# Mutating a nanobody against a Daphnia DDE Tnp4 domain protein

The starting design is a 126-residue nanobody (VHH) modelled against a DDE Tnp4 domain-containing protein from Daphnia. All structures and outcomes here come from computation, not from laboratory measurement.

Target sequence: MPMCFRRHYQNTVSIMDCFETQIQIPHDRNDQAATYSTYKSRNTVKYLISATPNGTINFISKGYAGRKSDQFIVRHSGYIENLKPGDEVLADKGFEVAEEIGLRGAKLTTPAFKRAAQLTQLETEISRQVSNVRIHIEREIGCMRMKFDIMRGPVIMSNLNTFQDNVCFYDKIVAVCCILSNLNPSIIPFE

Starting nanobody sequence: QVQLQESGGGLVQAGGSLRLSCAASGNNFSNYLMGWYRQAPGKERELVASIASSGRTYYADSVKGRFTISRDNAKNTVYLQMNSLKPEDTAVYYCAANLVIRSRSGSYIIDGNRYWGQGTQVTVSS

A model of the two together, with the target as the first chain:
């Protein structure tokens, strides 16, 4: 019987991921190029989000143009600056920010680390548990989109204008949707 | 996997300087993210400075501009140069290391096991 590790849902684990919302195509050609996401094949605004294993959203960035890489957003959004020594970050294998996270004394784990030739059965089981926890952030984003039509887009250009604090109106909508999602924890699937 | 030994601590007057060294034994030093932490009596251990294998660094606000972290991969050693020392810098200073593993597919881990040295006392008198 394999040794099963209990999930450490009381740890300072932060599951981070990016999501994109389609926007109206900007009239300005530079803005069209900057917001075009080759991954989504459309113009988007992009957000960095993180949540705890129990589904509590604990970070949401401002919007970034869809061409910005996930790495850029992690580096510039303030996410790393909020990390404390001992924090654990779980991320998709596409994130290349291990050094920046580690410099803050935090740990970074991706699901593909089992390809390191030295993994034990214990380390393999930890990798499986990490992958299971990551599914929850994707479900959280999906649930927000089901509940809040405005999270699905397309976002109209008037909602993307910047105010005096460089936060656009859509950024405030996204933040409110995250807060409302936290007030309804029953959207998190039972494990 | 790695053993760490700090040296260079001692008693110094305010405004003075000290250089801490941390010698690492074991393979793959260049793949370790190295850091200096400190713990004053009655306080929690805090991160002071860190340095990645790439040479990127981080400094806590309380020491920025006064402390410099560096590494010498040929000597398996990380250093903390501490200038303009203040009495509030008095603490036990610990060297720490985390292995950074990078796969061919671009996946990577900072290994959850942080390795610690024994600590070296730094006392700054007024």
């Amino acid at each position: 019987m394999p040794m099963c590790f209990r999930r450490h849902y009381q740890n300072t684990v932060s599951i981070m991921d990016c999501f994109e919302t389609q926007i109206q195509i900007p009239h300005d050609r530079n803005d069209q190029a900057a917001t075009y996401s080759t991954y989504k094949s459309r113009n988007t605004v992009k957000y960095l989000i993180s949540a705890t294993p129990n589904g509590t959203i604990n970070f949401i960035s401002k919007g970034y143009a869809g061409r910005k890489s996930d790495q850029f957003i992690v580096r510039h959004s303030g996410y790393i600056e909020n990390l404390k020594p001992g924090d654990e970050v779980l991320a998709d294998k596409g994130f290349e920010v291990a050094e920046e996270i580690g410099l803050r004394g935090a740990k970074l784990t991706t699901p593909a680390f089992k390809r390191a030739a030295q993994l034990t059965q214990l380390e393999t089981e930890i990798s499986r548990q990490v992958s299971n926890v990551r599914i929850h952030i994707e479900r959280e984003i999906g649930c927000m989109r089901m509940k809040f039509d405005i999270m699905r887009g397309p976002v109209i250009m008037s909602n993307l204008n910047t105010f005096q604090d460089n936060v656009c109106f859509y950024d405030k909508i996204v933040a409110v949707c995250c807060i409302l999602s936290n007030l309804n924890p029953s959207i998190i699937p039972f494990e | 996997q790695v053993q760490l030994q700090e040296s260079g601590g001692g008693l110094v007057q305010a405004g003075g300087s000290l250089r801490l060294s941390c010698a690492a034994s074991g393979n793959n030093f260049s793949n370790y993210l190295m850091g200096w932490y400190r713990q004053a009596p009655g306080k929690e251990r805090e991160l002071v400075a860190s340095i990645a294998s790439s040479g990127r660094t981080y400094y806590a606000d309380s020491v920025k501009g006064r402390f410099t972290i560096s590494r010498d991969n040929a000597k398996n050693t990380v250093y903390l140069q501490m200038n303009s020392l203040k009495p509030e810098d008095t603490a036990v200073y610990y060297c720490a290391a985390n292995l950074v593993i990078r796969s061919r597919s671009g996946s990577y881990i900072i290994d959850g096991n942080r390795y610690w040295g024994q600590g070296t006392q730094v006392t700054v008198s007024s």

Residues are numbered sequentially along each chain, without an antibody numbering scheme. The binder's CDR1 and CDR2 rest on a target helix that includes Glu99, Glu100, Leu103 and Arg104, while its framework residues Tyr37 and Leu47 touch target Pro85. CDR3 runs beside the target strand from Lys107 to Thr110, forming backbone hydrogen bonds with it.

1. Given S105G+S107M in CDR3, the design is expected to surpass the starting design in binding. Binder Ser107 touches only target Ala112, whereas the longer, flexible methionine also reaches Glu123 and Ile126 on a target helix. Binder Ser105 has no stable contact, but the glycine's backbone hydrogen-bonds to target Phe113 and Glu123. Either change could contribute, and both are carried forward.

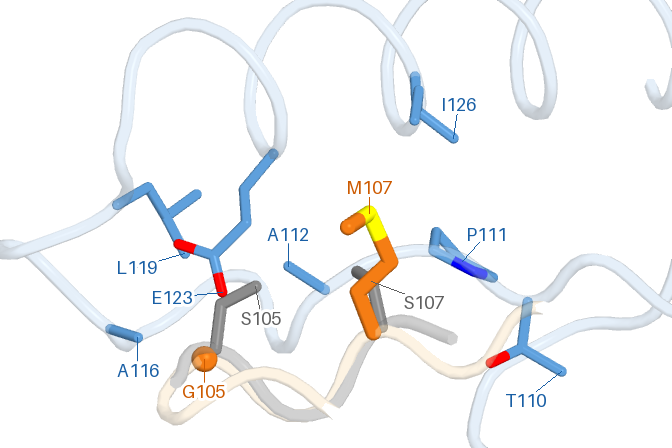
Close-up of S105G+S107M near target Ala112, Glu123 and Ile126, with the old binder overlaid on the new pose, old side chains gray, new ones orange and target residues blue. Throughout, dashed lines are the polar contacts of just the one model drawn; the text goes by what most predictions agree on, which may be fewer bonds.

2. Against the best design so far, S54W+Y58I in CDR2 likely loses on binding by a wide margin. Binder Trp54 preserves the serine's hydrogen bond to target Glu99 and adds packing on Glu99 and Phe95. Binder Ile58 meets target Leu103 and Arg104, as the tyrosine does. These contacts do not explain the loss, and both mutations are dropped.

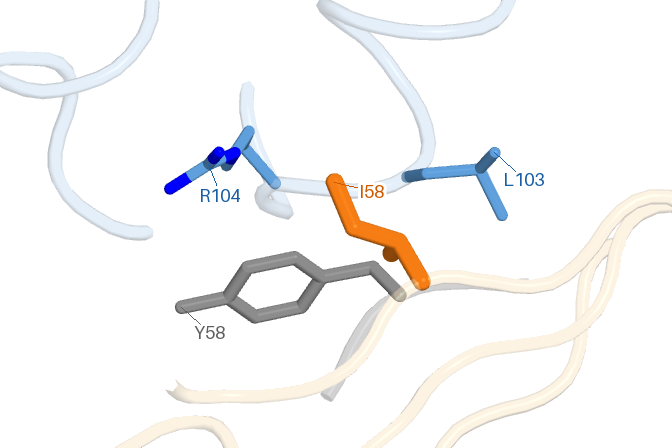
Close-up of Y58I beside target Leu103 and Arg104.

3. With S50D+I51V in CDR2, the binder is predicted to grip the target far worse, and it cannot be placed reliably. Binder Ser50 lies against target Leu103 and hydrogen-bonds to its backbone, while binder Ile51 only grazes that residue. A charged aspartate, which normally cannot donate a side-chain hydrogen bond, may suit this spot poorly, though the valine's share is unknown. Neither is kept.

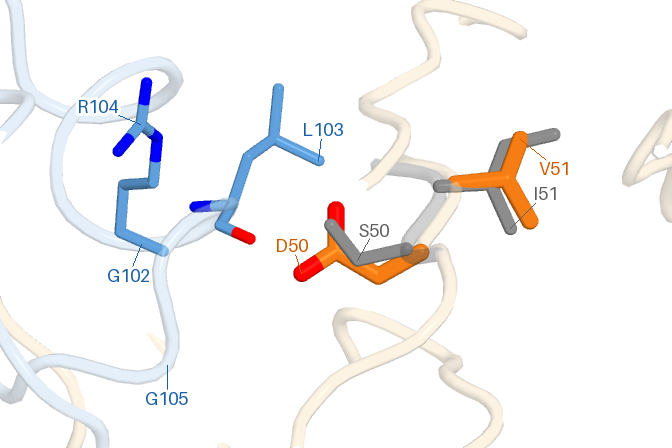
Close-up of S50D+I51V, overlaid on the earlier pose, near target Gly102, Leu103 and Arg104.

4. R56L in CDR2 neither helps nor hurts predicted binding. Binder Arg56 forms salt bridges with target Glu99 and Glu100, but also sits near the positive charge of target Arg75. Leucine gives up both the attraction and the repulsion, and packs against target Glu100 and Leu103. The effects plausibly cancel, and the best design so far stands.

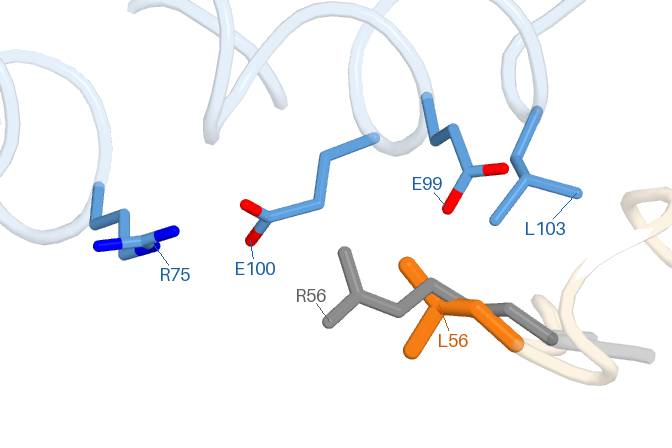
Close-up of R56L among target Arg75, Glu99, Glu100 and Leu103.

5. For R56L+D111E, the computed binding verdict is favorable. Binder Leu56 makes the same contacts as in design 4. In CDR3, Asp111 has no persistent contact, and the longer glutamate just reaches target Lys107. Since R56L alone is neutral, D111E appears to make the difference, by itself or together with the leucine. Charge attraction is a possible reason, although so faint a contact is weak evidence. Both mutations are carried forward.

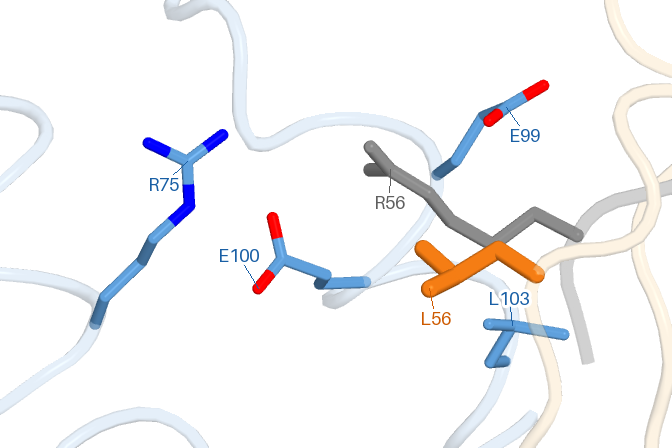
Close-up of R56L, from the design that also carries D111E, with target Arg75, Glu99, Glu100 and Leu103.

6. In the model, L56F+Y58T appears to compromise binding severely, leaving no trustworthy pose. Binder Leu56 rests on target Glu100 and Leu103, and binder Tyr58 on target Arg104. The phenylalanine may crowd the helix, or the short threonine may fail to cover the arginine. The two effects cannot be separated, and the pair is discarded.

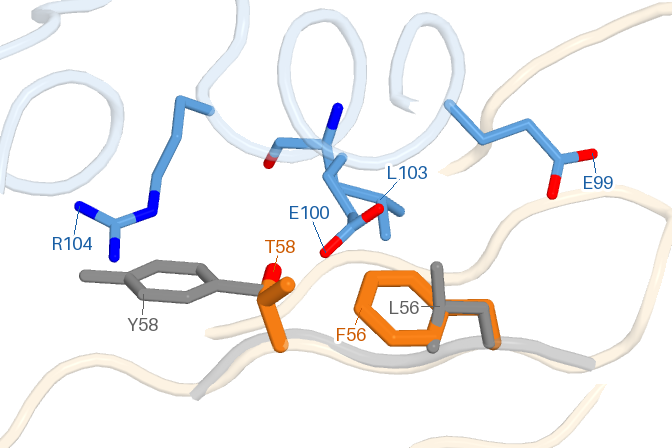
Close-up of L56F+Y58T, overlaid on the earlier pose, beside target Glu100, Leu103 and Arg104.

7. Given Y108I+I110Y in CDR3, the design is expected to fall short of the best design so far in binding. Both binder positions retain their backbone hydrogen bonds to the target strand. Binder Ile108 lacks the tyrosine's packing on target Ala98 and Thr110, while binder Tyr110 puts a large ring where isoleucine meets target Ala98, Gly102 and Leu108. Lost packing or crowding could be responsible, and the pair is not adopted.

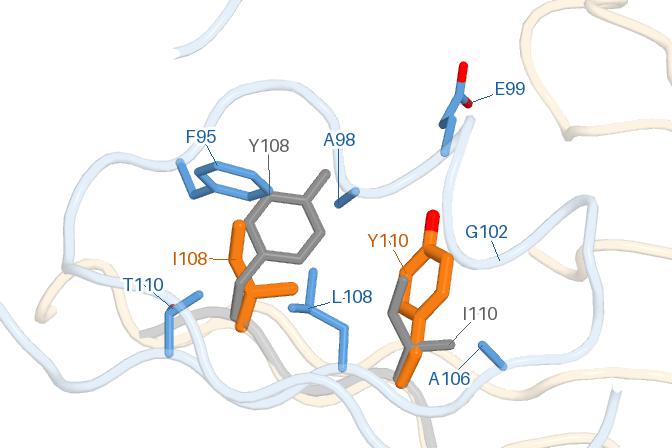
Close-up of Y108I+I110Y near target Ala98, Gly102, Leu108 and Thr110.

8. Against the best design so far, S103E+I109P in CDR3 likely loses heavily on binding. Binder Ser103 hydrogen-bonds to target Glu123, but glutamate holds no contact there, perhaps because the like charges repel. Binder Ile109 only brushes the target, yet it lies between the residues that pair with the target strand, where proline could distort the backbone. The pose moves, and binder Gly105 also loses its bond to target Glu123. Both mutations are dropped.

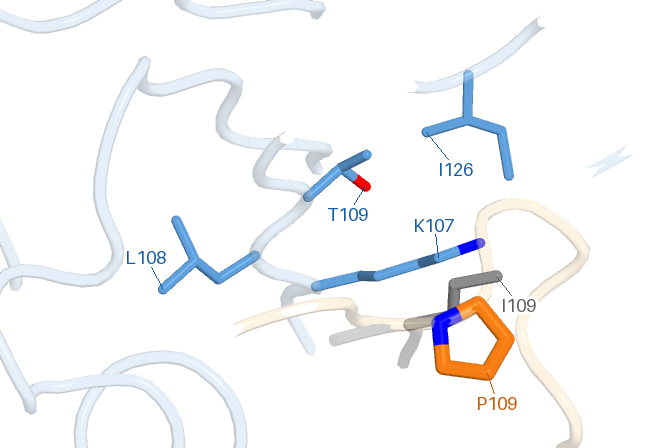
Close-up of I109P near target Lys107, Leu108, Thr109 and Ile126.

9. With Y108I alone, the binder is predicted to grip the target better. Binder Ile108 keeps the backbone hydrogen bonds to target Thr110 and here packs on target Ala98. It adds no new contact, but β-branched residues favor extended backbones, which may steady the strand pairing. The result also points to I110Y as the liability in design 7. Y108I is carried forward.

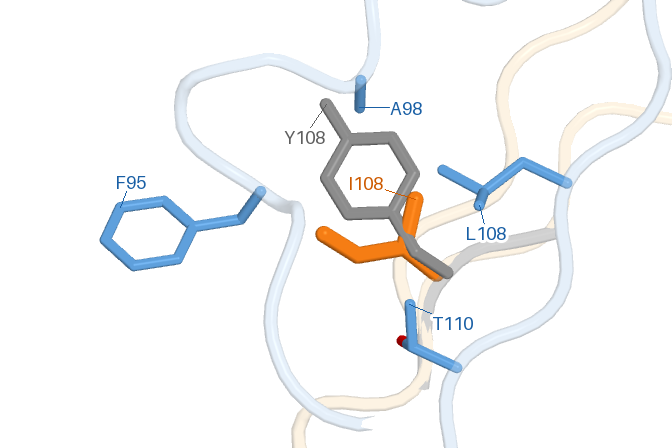
Close-up of Y108I near target Phe95, Ala98, Leu108 and Thr110.

10. L33Y in CDR1 leaves predicted binding about the same. Binder Leu33 sits on target Gly102, and tyrosine keeps that contact while extending to target Glu99. The site seems to have room for a ring without rewarding it, so leucine stays.

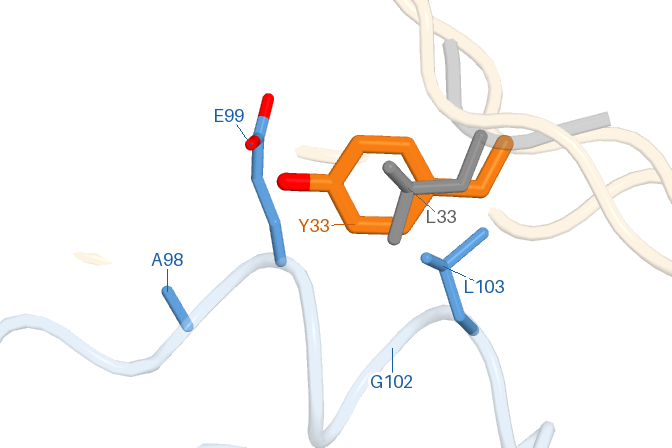
Close-up of L33Y beside target Glu99 and Gly102.

11. For M107G+I108Y, the computed binding verdict is strongly unfavorable. Glycine removes binder Met107's packing on target Pro111, Ala112, Glu123 and Ile126. The pose shifts, and binder Asn98, Ser103 and Gly105 each lose a hydrogen bond. Binder Tyr108 keeps the isoleucine's contacts but undoes the mutation of design 9. Both changes may cost something, with the lost methionine the likelier source of the disruption. Neither is retained.

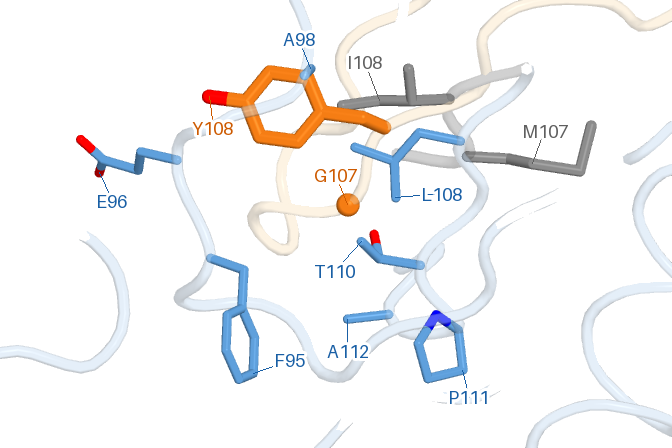
Close-up of M107G+I108Y near target Ala98, Thr110, Pro111 and Ala112.

12. In the model, the reversion G105S appears neutral for binding. Binder Ser105 retains the backbone hydrogen bond with target Phe113 but loses the one to target Glu123. Glycine therefore seems dispensable, which suggests that S107M supplies most of the gain in design 1. The best design so far keeps Gly105.

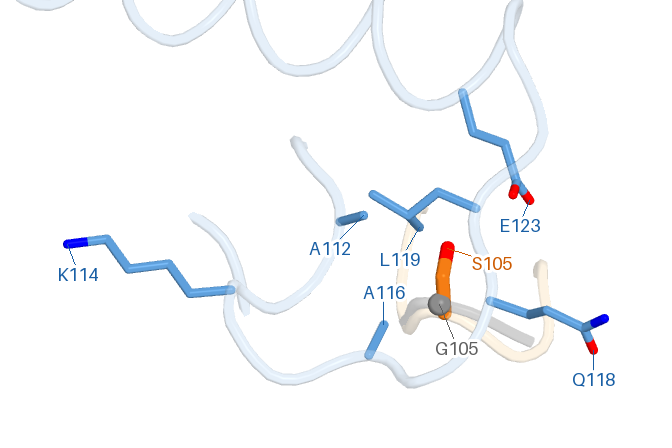
Close-up of G105S near target Ala112, Leu119 and Glu123.

13. Given Y58F, the design is expected to equal the best design so far in binding. Phenylalanine lies against target Arg104 just as binder Tyr58 does, so the hydroxyl seems unnecessary. The ring may matter more, since designs 2 and 6 both remove it and fare poorly, though each carries another mutation. Tyrosine remains.

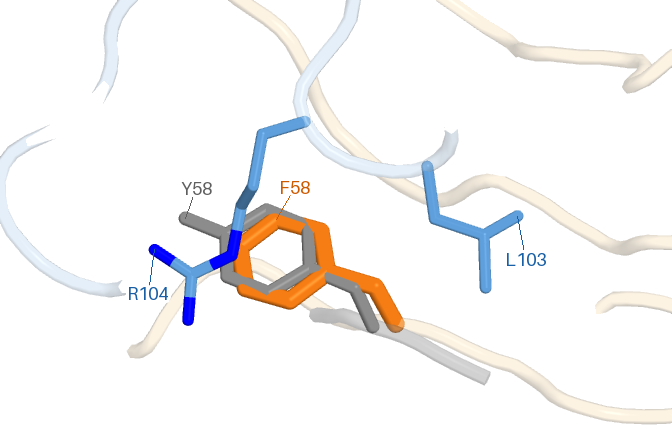
Close-up of Y58F beside target Leu103 and Arg104.

14. Against the best design so far, G112V in CDR3 likely loses on binding. Binder Gly112 lightly touches target Ala106 and Lys107. Valine packs on that lysine, but binder Asn98 loses its hydrogen bond to the backbone of target Ala106. The added bulk may push the loop out of place, and glycine is retained.

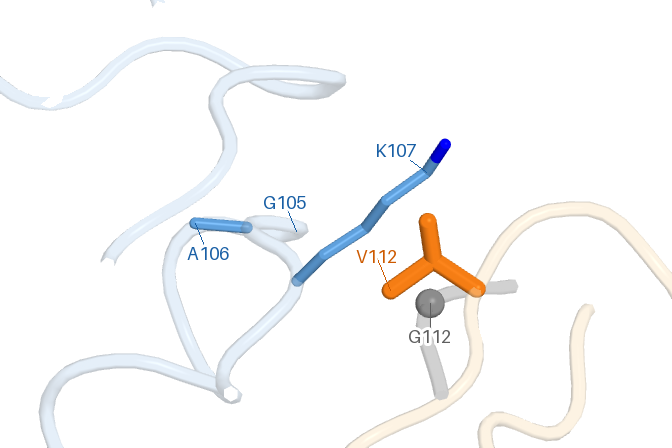
Close-up of G112V near target Gly105, Ala106 and Lys107.

15. With G106V+I110L in CDR3, the binder is predicted to grip the target much worse. Binder Ile110 packs on target Ala98, Gly102 and Leu108 and pairs with the backbone of Leu108. Leucine loses all of this and merely grazes target Leu122, while binder Asn98 and Ser103 also lose hydrogen bonds. Binder position 106 makes only light contact with either residue, but valine restricts the backbone more than glycine. Either mutation could dislodge the loop, and both are dropped.

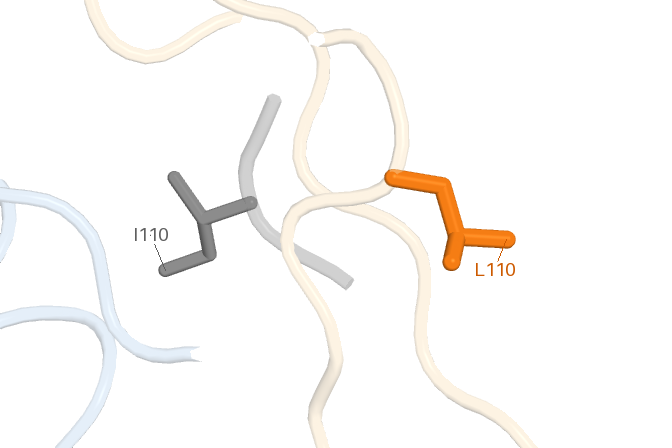
Close-up of I110L, with the old binder overlaid on the new pose and no target residues drawn.

16. N98R+M107F in CDR3 greatly hurts predicted binding. Binder Asn98 hydrogen-bonds to the backbone of target Gly102 and Ala106, but in the shifted pose the arginine meets target His76 and Ser77 instead. Binder Phe107 leaves the methionine's patch and scarcely touches target Asn58. Either the longer arginine or the rigid ring may be a poor fit, and neither is kept.

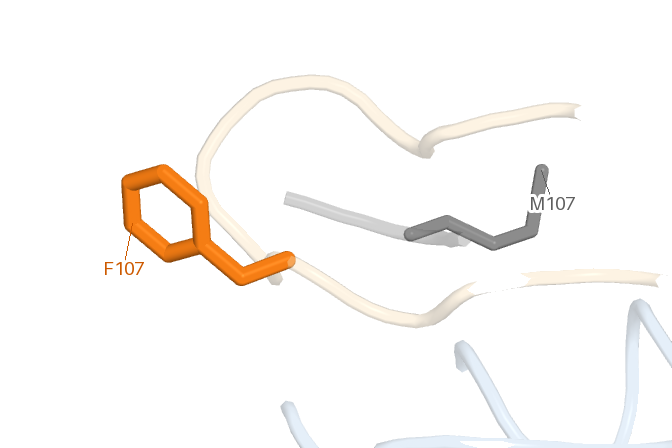
Close-up of M107F, with the old binder overlaid on the new pose and no target residues drawn.

Design 9 is the best overall, combining R56L+S105G+S107M+Y108I+D111E. It has a confidently modelled interface and is predicted to bind far better than the starting design.

Final nanobody sequence: QVQLQESGGGLVQAGGSLRLSCAASGNNFSNYLMGWYRQAPGKERELVASIASSGLTYYADSVKGRFTISRDNAKNTVYLQMNSLKPEDTAVYYCAANLVIRSRGGMIIIEGNRYWGQGTQVTVSS

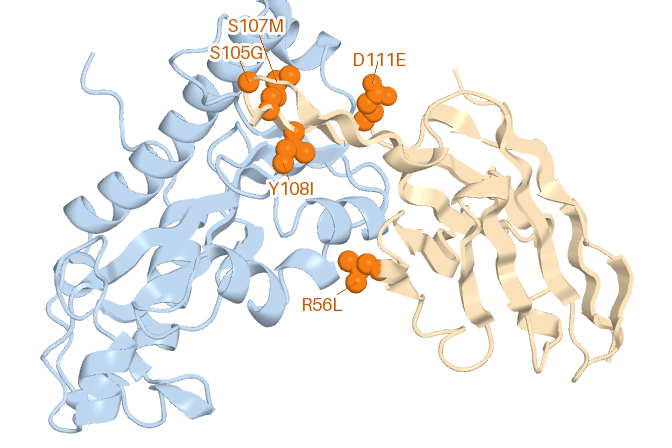
The whole final complex, with the target pale blue, the binder pale orange and the side chains that differ from the start as orange spheres.

Against this target, the predictions favor a CDR3 that pairs with the backbone of target Leu108 and Thr110, using isoleucine at binder positions 108 and 110. They favor a long, flexible, nonpolar side chain such as binder Met107 to reach target Ala112, Glu123 and Ile126. The best models also keep small hydrogen-bond donors at binder Asn98 and Ser103, glycine at 106 and 112, and glutamate at 111.

On the target helix, the predictions favor keeping binder Ser50 against target Leu103, binder Ser54 near target Glu99, and an aromatic ring at binder position 58 over target Arg104. Binder positions 33, 56 and 105 allow some variation. The predictions weigh against valine at binder position 112 and tyrosine at 110. Less certainly, because the evidence comes from paired mutations, they discourage acidic residues at binder positions 50 and 103, proline at 109, and large changes in size at 54, 98 or 107.